The target was the DUF5615 domain-containing protein.

Target sequence: MRFLIDADLPYSLADILSRYGHEAIRVRDTLGSATDEEVFDYANRNECIVVTRDLGFAEDFMKKRGFGLLLVRLPYYFTANRIKKIFVEFLKEVNINELVNSITVLELGRYRIKKLLTP

Starting binder sequence: QPLLPLDDTIIVRRDGGAAERSRSSRRPVKIPDPDDPAVLALLIKVIMAWIQAPEGEEEAATAEAVRELRRVNREAARRQ

This is the structural model for those sequences.
């Protein structure tokens, strides 16, 4: 699976995804200071799940008919290491194919998946 | 274009042990034209309410927007 990771998230999330056999692309490295629209245009063209902390991406996801969206809704005061541990546990439990054509919300103590469009 | 079901919600809870998988209660919502700006606006309203809903309050938080979307679907069905 391919992931496009927003600049607001720890750099090491890309490394974690790679260790689990996924392709991880960071927005900062590939797109620089891209707008949400440019991020979703790239993600749709390249079949990437967008990973972000910004709830505003959900609106753009719906407008652009995104490939997949993973919202990381964890307290901002969490350390990068704490976020990494939660992300590792999420990857161990989730069926990765459920992240396609859906909005997934990763929270403390749970995650939720809303399946959206069928092509 | 096929109608989009908004009723396929999967909620998985982590409780410090084995993860629980469940599907939320669903009431199907037909979406006759997801490219219609009015329909899209209501879909976004449902999604944003769902994202921001406290645990266990997802249906209550989305109820008004879903009711509005069902009304629009009924009107669209009469036009077809």
């Amino acid at each position: 699976m391919r992931f496009l990771i927003d600049a607001d998230l720890p750099y090491s999330l890309a490394d974690i995804l790679s260790r689990y056999g996924h392709e991880a692309i960071r927005v900062r490295d590939t797109l620089g200071s891209a707008t949400d629209e440019e991020v979703f245009d790239y993600a749709n063209r390249n079949e990437c799940i967008v990973v972000t902390r910004d709830l505003g991406f959900a609106e753009d996801f719906m407008k652009k008919r995104g490939f997949g969206l993973l919202l990381v809704r964890l307290p901002y005061y969490f350390t990068a290491n704490r976020i990494k541990k939660i992300f590792v546990e999420f990857l161990k439990e989730v069926n990765i194919n459920e992240l396609v054509n859906s909005i997934t919300v990763l929270e403390l103590g749970r995650y939720r998946i809303k399946k959206l469009l069928t092509p | 274009q096929p109608l989009l079901p908004l009723d396929d919600t999967i909620i998985v809870r982590r409780d410090g042990g084995a993860a629980e998988r469940s599907r939320s209660s669903r009431r199907p919502v037909k979406i006759p034209d997801p490219d219609d700006p009015a329909v899209l606006a209501l879909l976004i309203k449902v999604i944003m309410a769902w994202i921001q809903a406290p645990e266990g309050e997802e249906e209550a938080a989305t109820a008004e927007a879903v009711r509005e979307l069902r009304r629009v679907n009924r009107e669209a069905a009469r036009r077809q």

All structures and effects on binding described here were computed predictions rather than measurements.

## Variant 1: D8Y

The D8Y variant, built from the starting binder, was predicted to bind about as well and was not kept. Either loop residue lay against target K115 and shared a backbone hydrogen bond with it, a bond that needs no particular side chain.

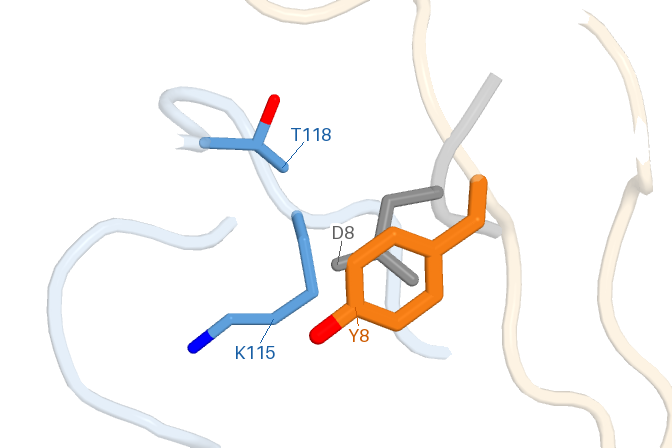
D8Y beside target K115 and T118, with the old side chain gray, the new one orange and target residues blue. In every panel, a dashed line is a polar contact in that particular model; the text goes by what most predictions agree on, which may be fewer bonds.

## Variant 2: L3H

Compared with the start, L3H gave far better predicted binding and became the best design so far. The loop leucine had made no lasting contact, whereas histidine formed a backbone hydrogen bond with target T118. Binder D8 left target K115 for a salt bridge with K114, and binder T9 paired with the backbone of target I113. The benefit may have come from this whole segment settling differently.

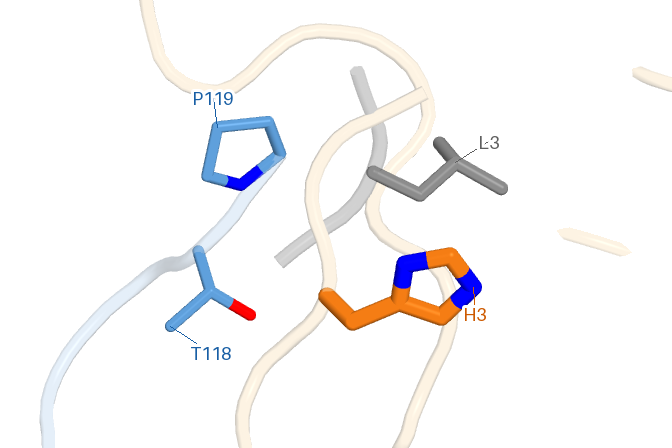
L3H near target T118 and P119.

## Variant 3: P5N and I11V

The modelled effect of P5N with I11V was unfavorable for binding, and the pair was dropped. Loop position 5 traded packing against target K115 for a backbone bond to L116. Strand position 11 lost its backbone pairing with target Y111 and rested against R112 instead. Either replacement could have been responsible.

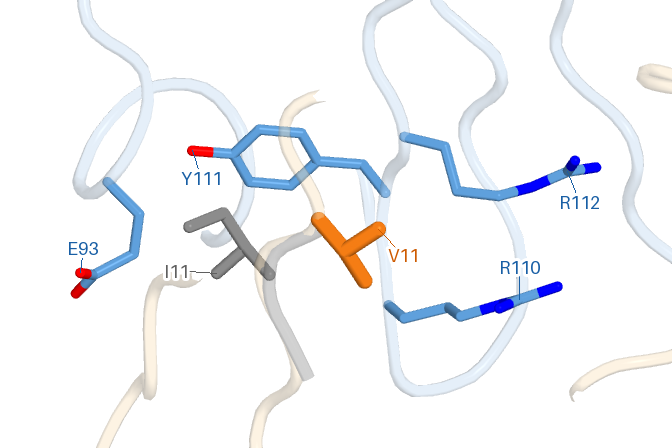
I11V with target E93, R110, Y111 and R112.

## Variant 4: I31V and L40D

Together, I31V and L40D greatly diminished predicted affinity and were discarded. In the binder, loop residue I31 had grazed target L117, and L40 in the first helix had leaned on target K63; neither successor held a steady contact. A short, charged aspartate probably could not cover the lysine's hydrocarbon stem as leucine had, although its effect was not isolated.

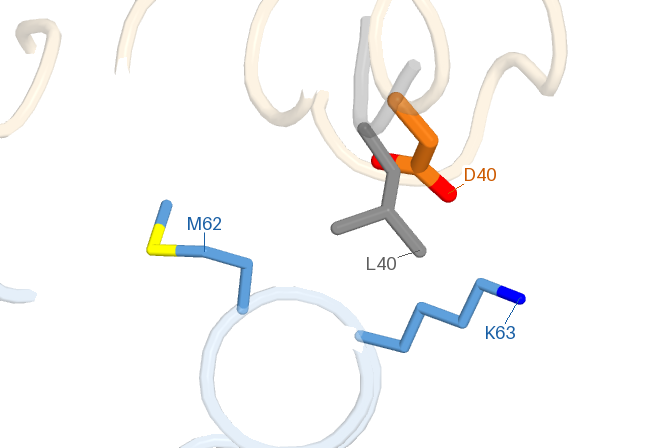
L40D near target M62 and K63.

## Variant 5: Q52K

The Q52K variant was predicted to bind neither more nor less strongly than the best design so far, which stayed in place. The helix glutamine had only brushed target L55 and R73, and lysine brushed R73 alone. So marginal a contact apparently left room for an added charge.

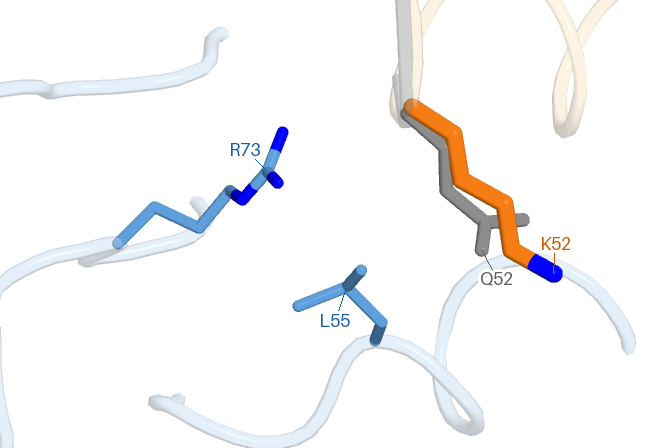
Q52K with target L55 and R73.

## Variant 6: I44E and E55W

Computed binding for I44E with E55W was far worse, and neither was retained. Helix residue I44 had nestled against target E59, M62 and K63, but glutamate kept only E59, placing two negative charges together. Loop position 55 touched target R110 before and after. Lost packing and repulsion at position 44 therefore offered the likelier, though unproven, explanation.

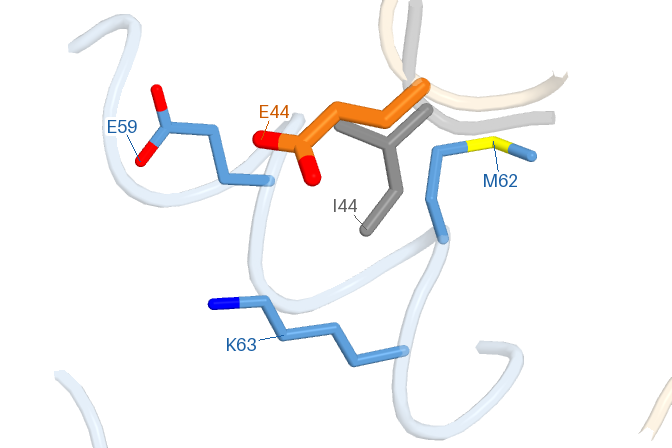
I44E beside target E59, M62 and K63.

## Variant 7: I11L and R13Y

The combination of I11L and R13Y was strongly unfavorable for predicted binding and was set aside. Position 11 slipped from target Y111 to R112. Binder R13 had supplied a salt bridge to target E93 and a backbone bond to G109, whereas tyrosine engaged target R110. Its new hydrogen bond probably could not repay the loss of both charge pairing and backbone pairing.

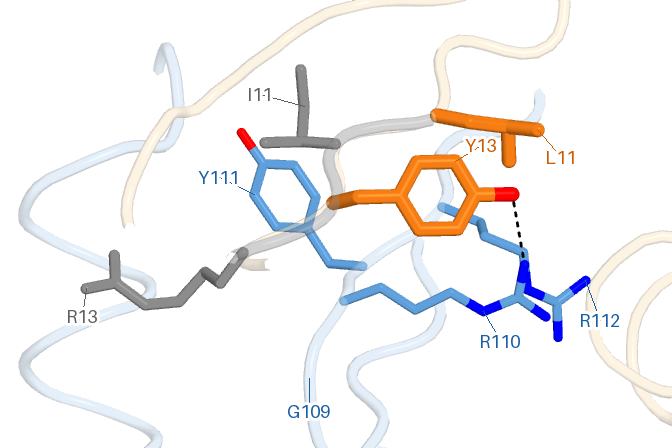
I11L and R13Y near target G109, R110, Y111 and R112, with the old binder overlaid on the new pose.

## Variant 8: A53E

A53E sharply reduced the expected affinity and was rejected. The loop alanine had skimmed target R110, and glutamate touched R110 and R112 only lightly, without forming a salt bridge. These local contacts did not explain the drop, though elsewhere binder H3 lost its bond to target T118.

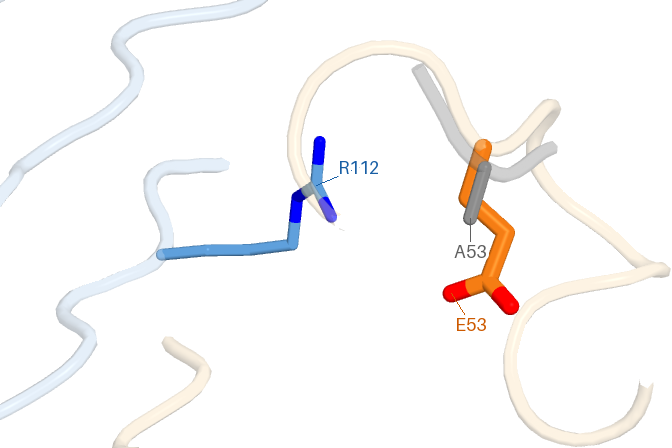
A53E near target R112.

## Variant 9: E55A

The E55A variant was modelled as about equal in strength to the best design so far and was not adopted. Shortening this loop side chain loosened its contact with target R110, while binder E58 gained a salt bridge to target R112. Either the original contact mattered little or the new bridge compensated.

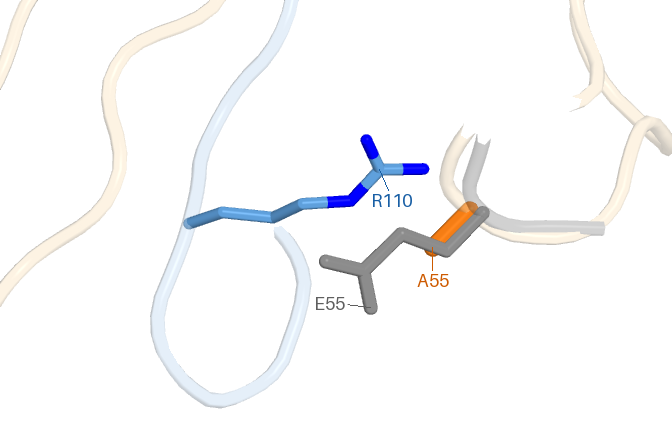
E55A beside target R110.

## Variant 10: I11V and L43M

With I11V and L43M, predicted binding was better, and both joined L3H in the best design so far. Valine, branched near the backbone like isoleucine and well suited to strands, preserved the pairing and packing with target Y111. The flexible methionine maintained the helix's contact with target L117. Binder I31 also settled against L117, and the backbone of binder P34 bonded to target R65. These indirect gains may have supplied the improvement, which could not be assigned to either replacement alone.

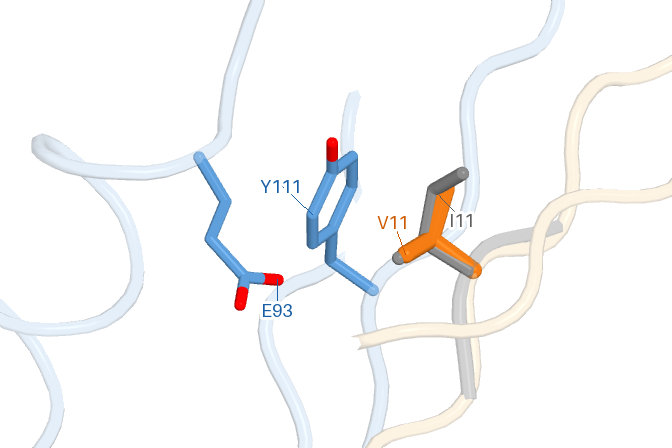
I11V with target E93 and Y111.

## Variant 11: P5N and D7G

The computed effect of P5N with D7G was unfavorable for binding, so neither was carried forward. Proline had rested against target K115 and T118; asparagine instead made hydrogen bonds to T118 and the backbone of L116. Loop position 7 had no steady contact in either form. Removing proline and adding glycine may have made the loop costlier to order.

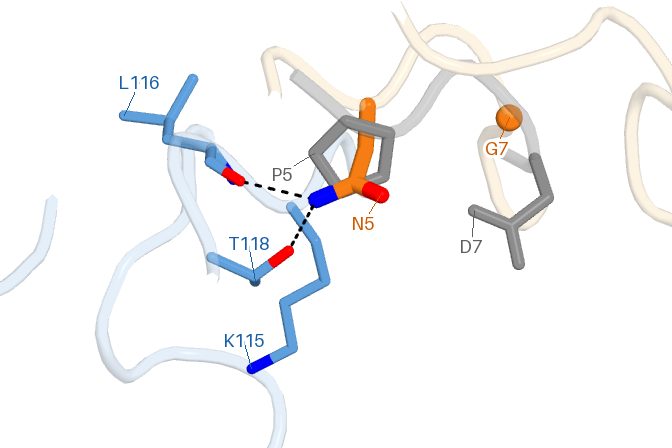
P5N and D7G near target K115, L116 and T118.

## Variant 12: P5N and A19V

P5N with A19V lowered the predicted affinity and was also dropped. Both alanine and valine at loop position 19 lay against target E93. Asparagine exchanged packing on target K115 for a backbone bond to L116, while the bonds from binder D8 and T9 to target K114 and I113 disappeared. The contacts thus pointed tentatively to position 5.

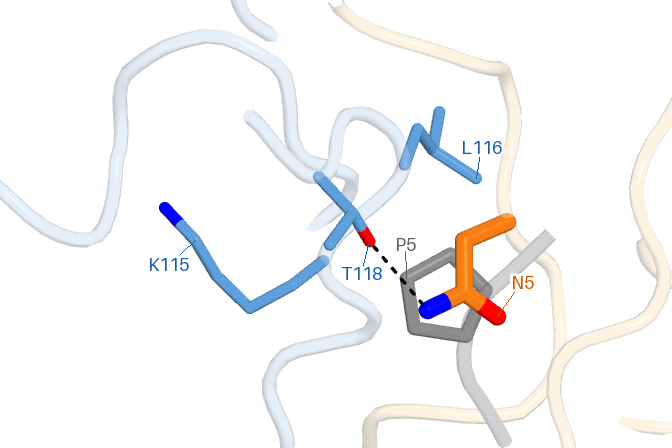
P5N with target K115, L116 and T118.

## Variant 13: V12E

The V12E variant was predicted to be a much weaker binder than the best design so far and was discarded. Both strand residues packed against target R110, but glutamate gained no salt bridge despite its opposite charge. Binder I31 lost its packing on target L117, and binder P34 its bond to target R65. Glutamate's lower preference for strands may have disturbed how the binder sat.

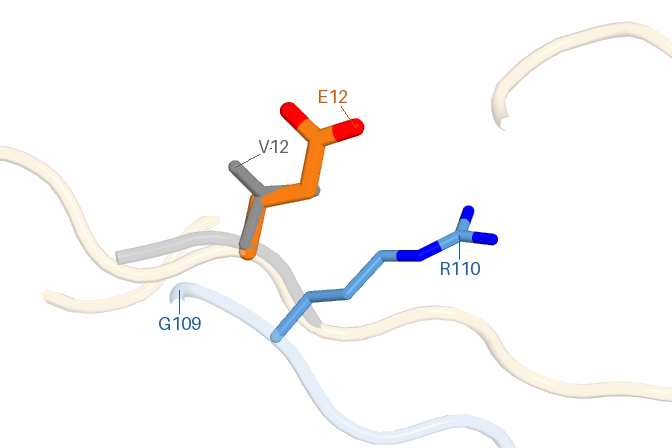
V12E beside target G109 and R110.

## Variant 14: P5N

For P5N alone, modelled binding was far worse, and proline stayed. Asparagine again gave up target K115 for the backbone of L116. Binder D8, T9 and I10 lost their respective salt bridge, backbone bond and packing with target K114, I113 and R112. This single replacement suggested that proline's rigid ring helped organize the loop and was worth more than an extra hydrogen bond.

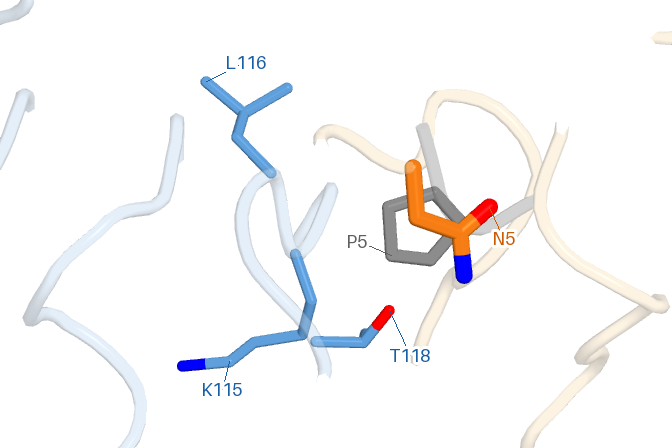
P5N near target K115, L116 and T118.

## Variant 15: L4F and P5N

Pairing L4F with P5N was unfavorable for predicted binding, and the pair was not kept. The loop leucine had only grazed the target, whereas phenylalanine packed against target R65, L116 and L117. The losses seen with P5N alone recurred. Since the decline was smaller, the aromatic ring may have offered partial compensation.

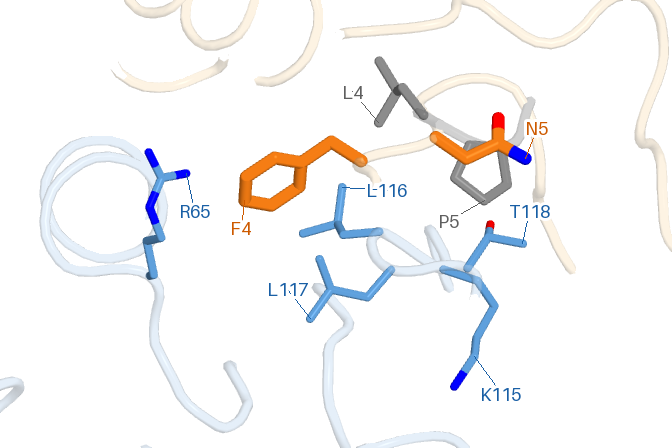
L4F and P5N with target R65, K115, L116, L117 and T118.

## Variant 16: L4F and D7G

L4F with D7G greatly diminished the computed affinity and was rejected. Here phenylalanine packed against only target L117, and position 7 still had no steady partner. Binder D8 lost its bridge to target K114, and binder V11 its backbone bond to target Y111. Disturbed strand pairing was a plausible cause, but neither replacement could be singled out.

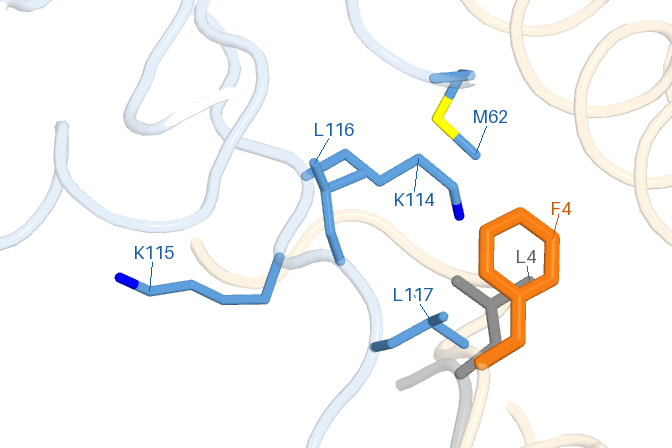
L4F near target M62, K114, K115, L116 and L117.

## Variant 17: I47V and T62E

The variant carrying I47V and T62E was expected to bind far more weakly than the best design so far and was not retained. In the first helix, the smaller valine kept target M62 but no longer reached K114. Glutamate gave position 62, previously unengaged in the second helix, a salt bridge to that lysine, while binder D8 lost its own. The new bridge may simply have displaced an existing one, though the two effects were not separated.

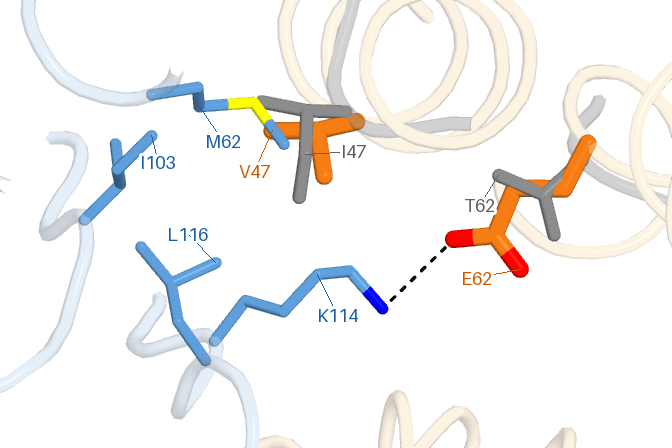
I47V and T62E with target M62, I103, K114 and L116.

## The final design

The best design overall carried L3H, I11V and L43M and was predicted to bind far better than the start.

Final binder sequence: QPHLPLDDTIVVRRDGGAAERSRSSRRPVKIPDPDDPAVLALMIKVIMAWIQAPEGEEEAATAEAVRELRRVNREAARRQ

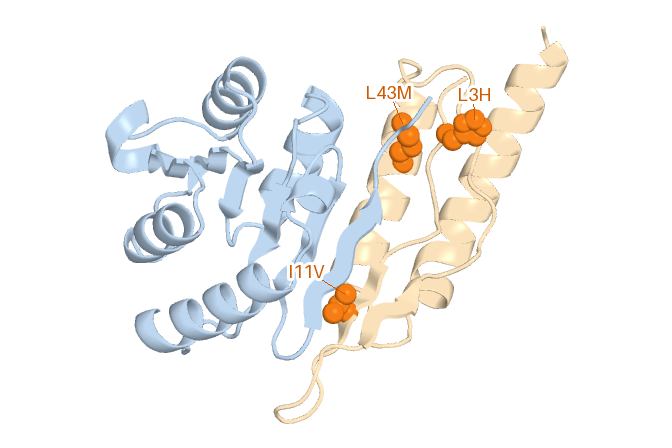
The final complex, with the target pale blue, the binder pale orange and side chains that differ from the start as orange spheres.

The predictions favored a binder strand paired with target I113 and Y111 through positions 9 and 11, with valines at 11 and 12. Ahead of it, they favored histidine at 3, bonded to target T118 and P119, and proline at 5. After it, arginine at 13 met target E89 and E93.

On the first helix, they favored sizeable hydrophobic side chains at 40, 44 and 47 around target M62, with methionine at 43 against target L117. Binder W50 and I51 also packed against the target but were never varied. Positions 8, 52 and 55 each tolerated the one replacement tried alone there.

The clearest things to avoid were asparagine at 5 and glutamate at 12 or 53, followed, on the evidence of paired replacements only, by acidic residues at 40 or 44. A new hydrogen bond or salt bridge did not improve predicted binding when the established strand pairing was lost along with it.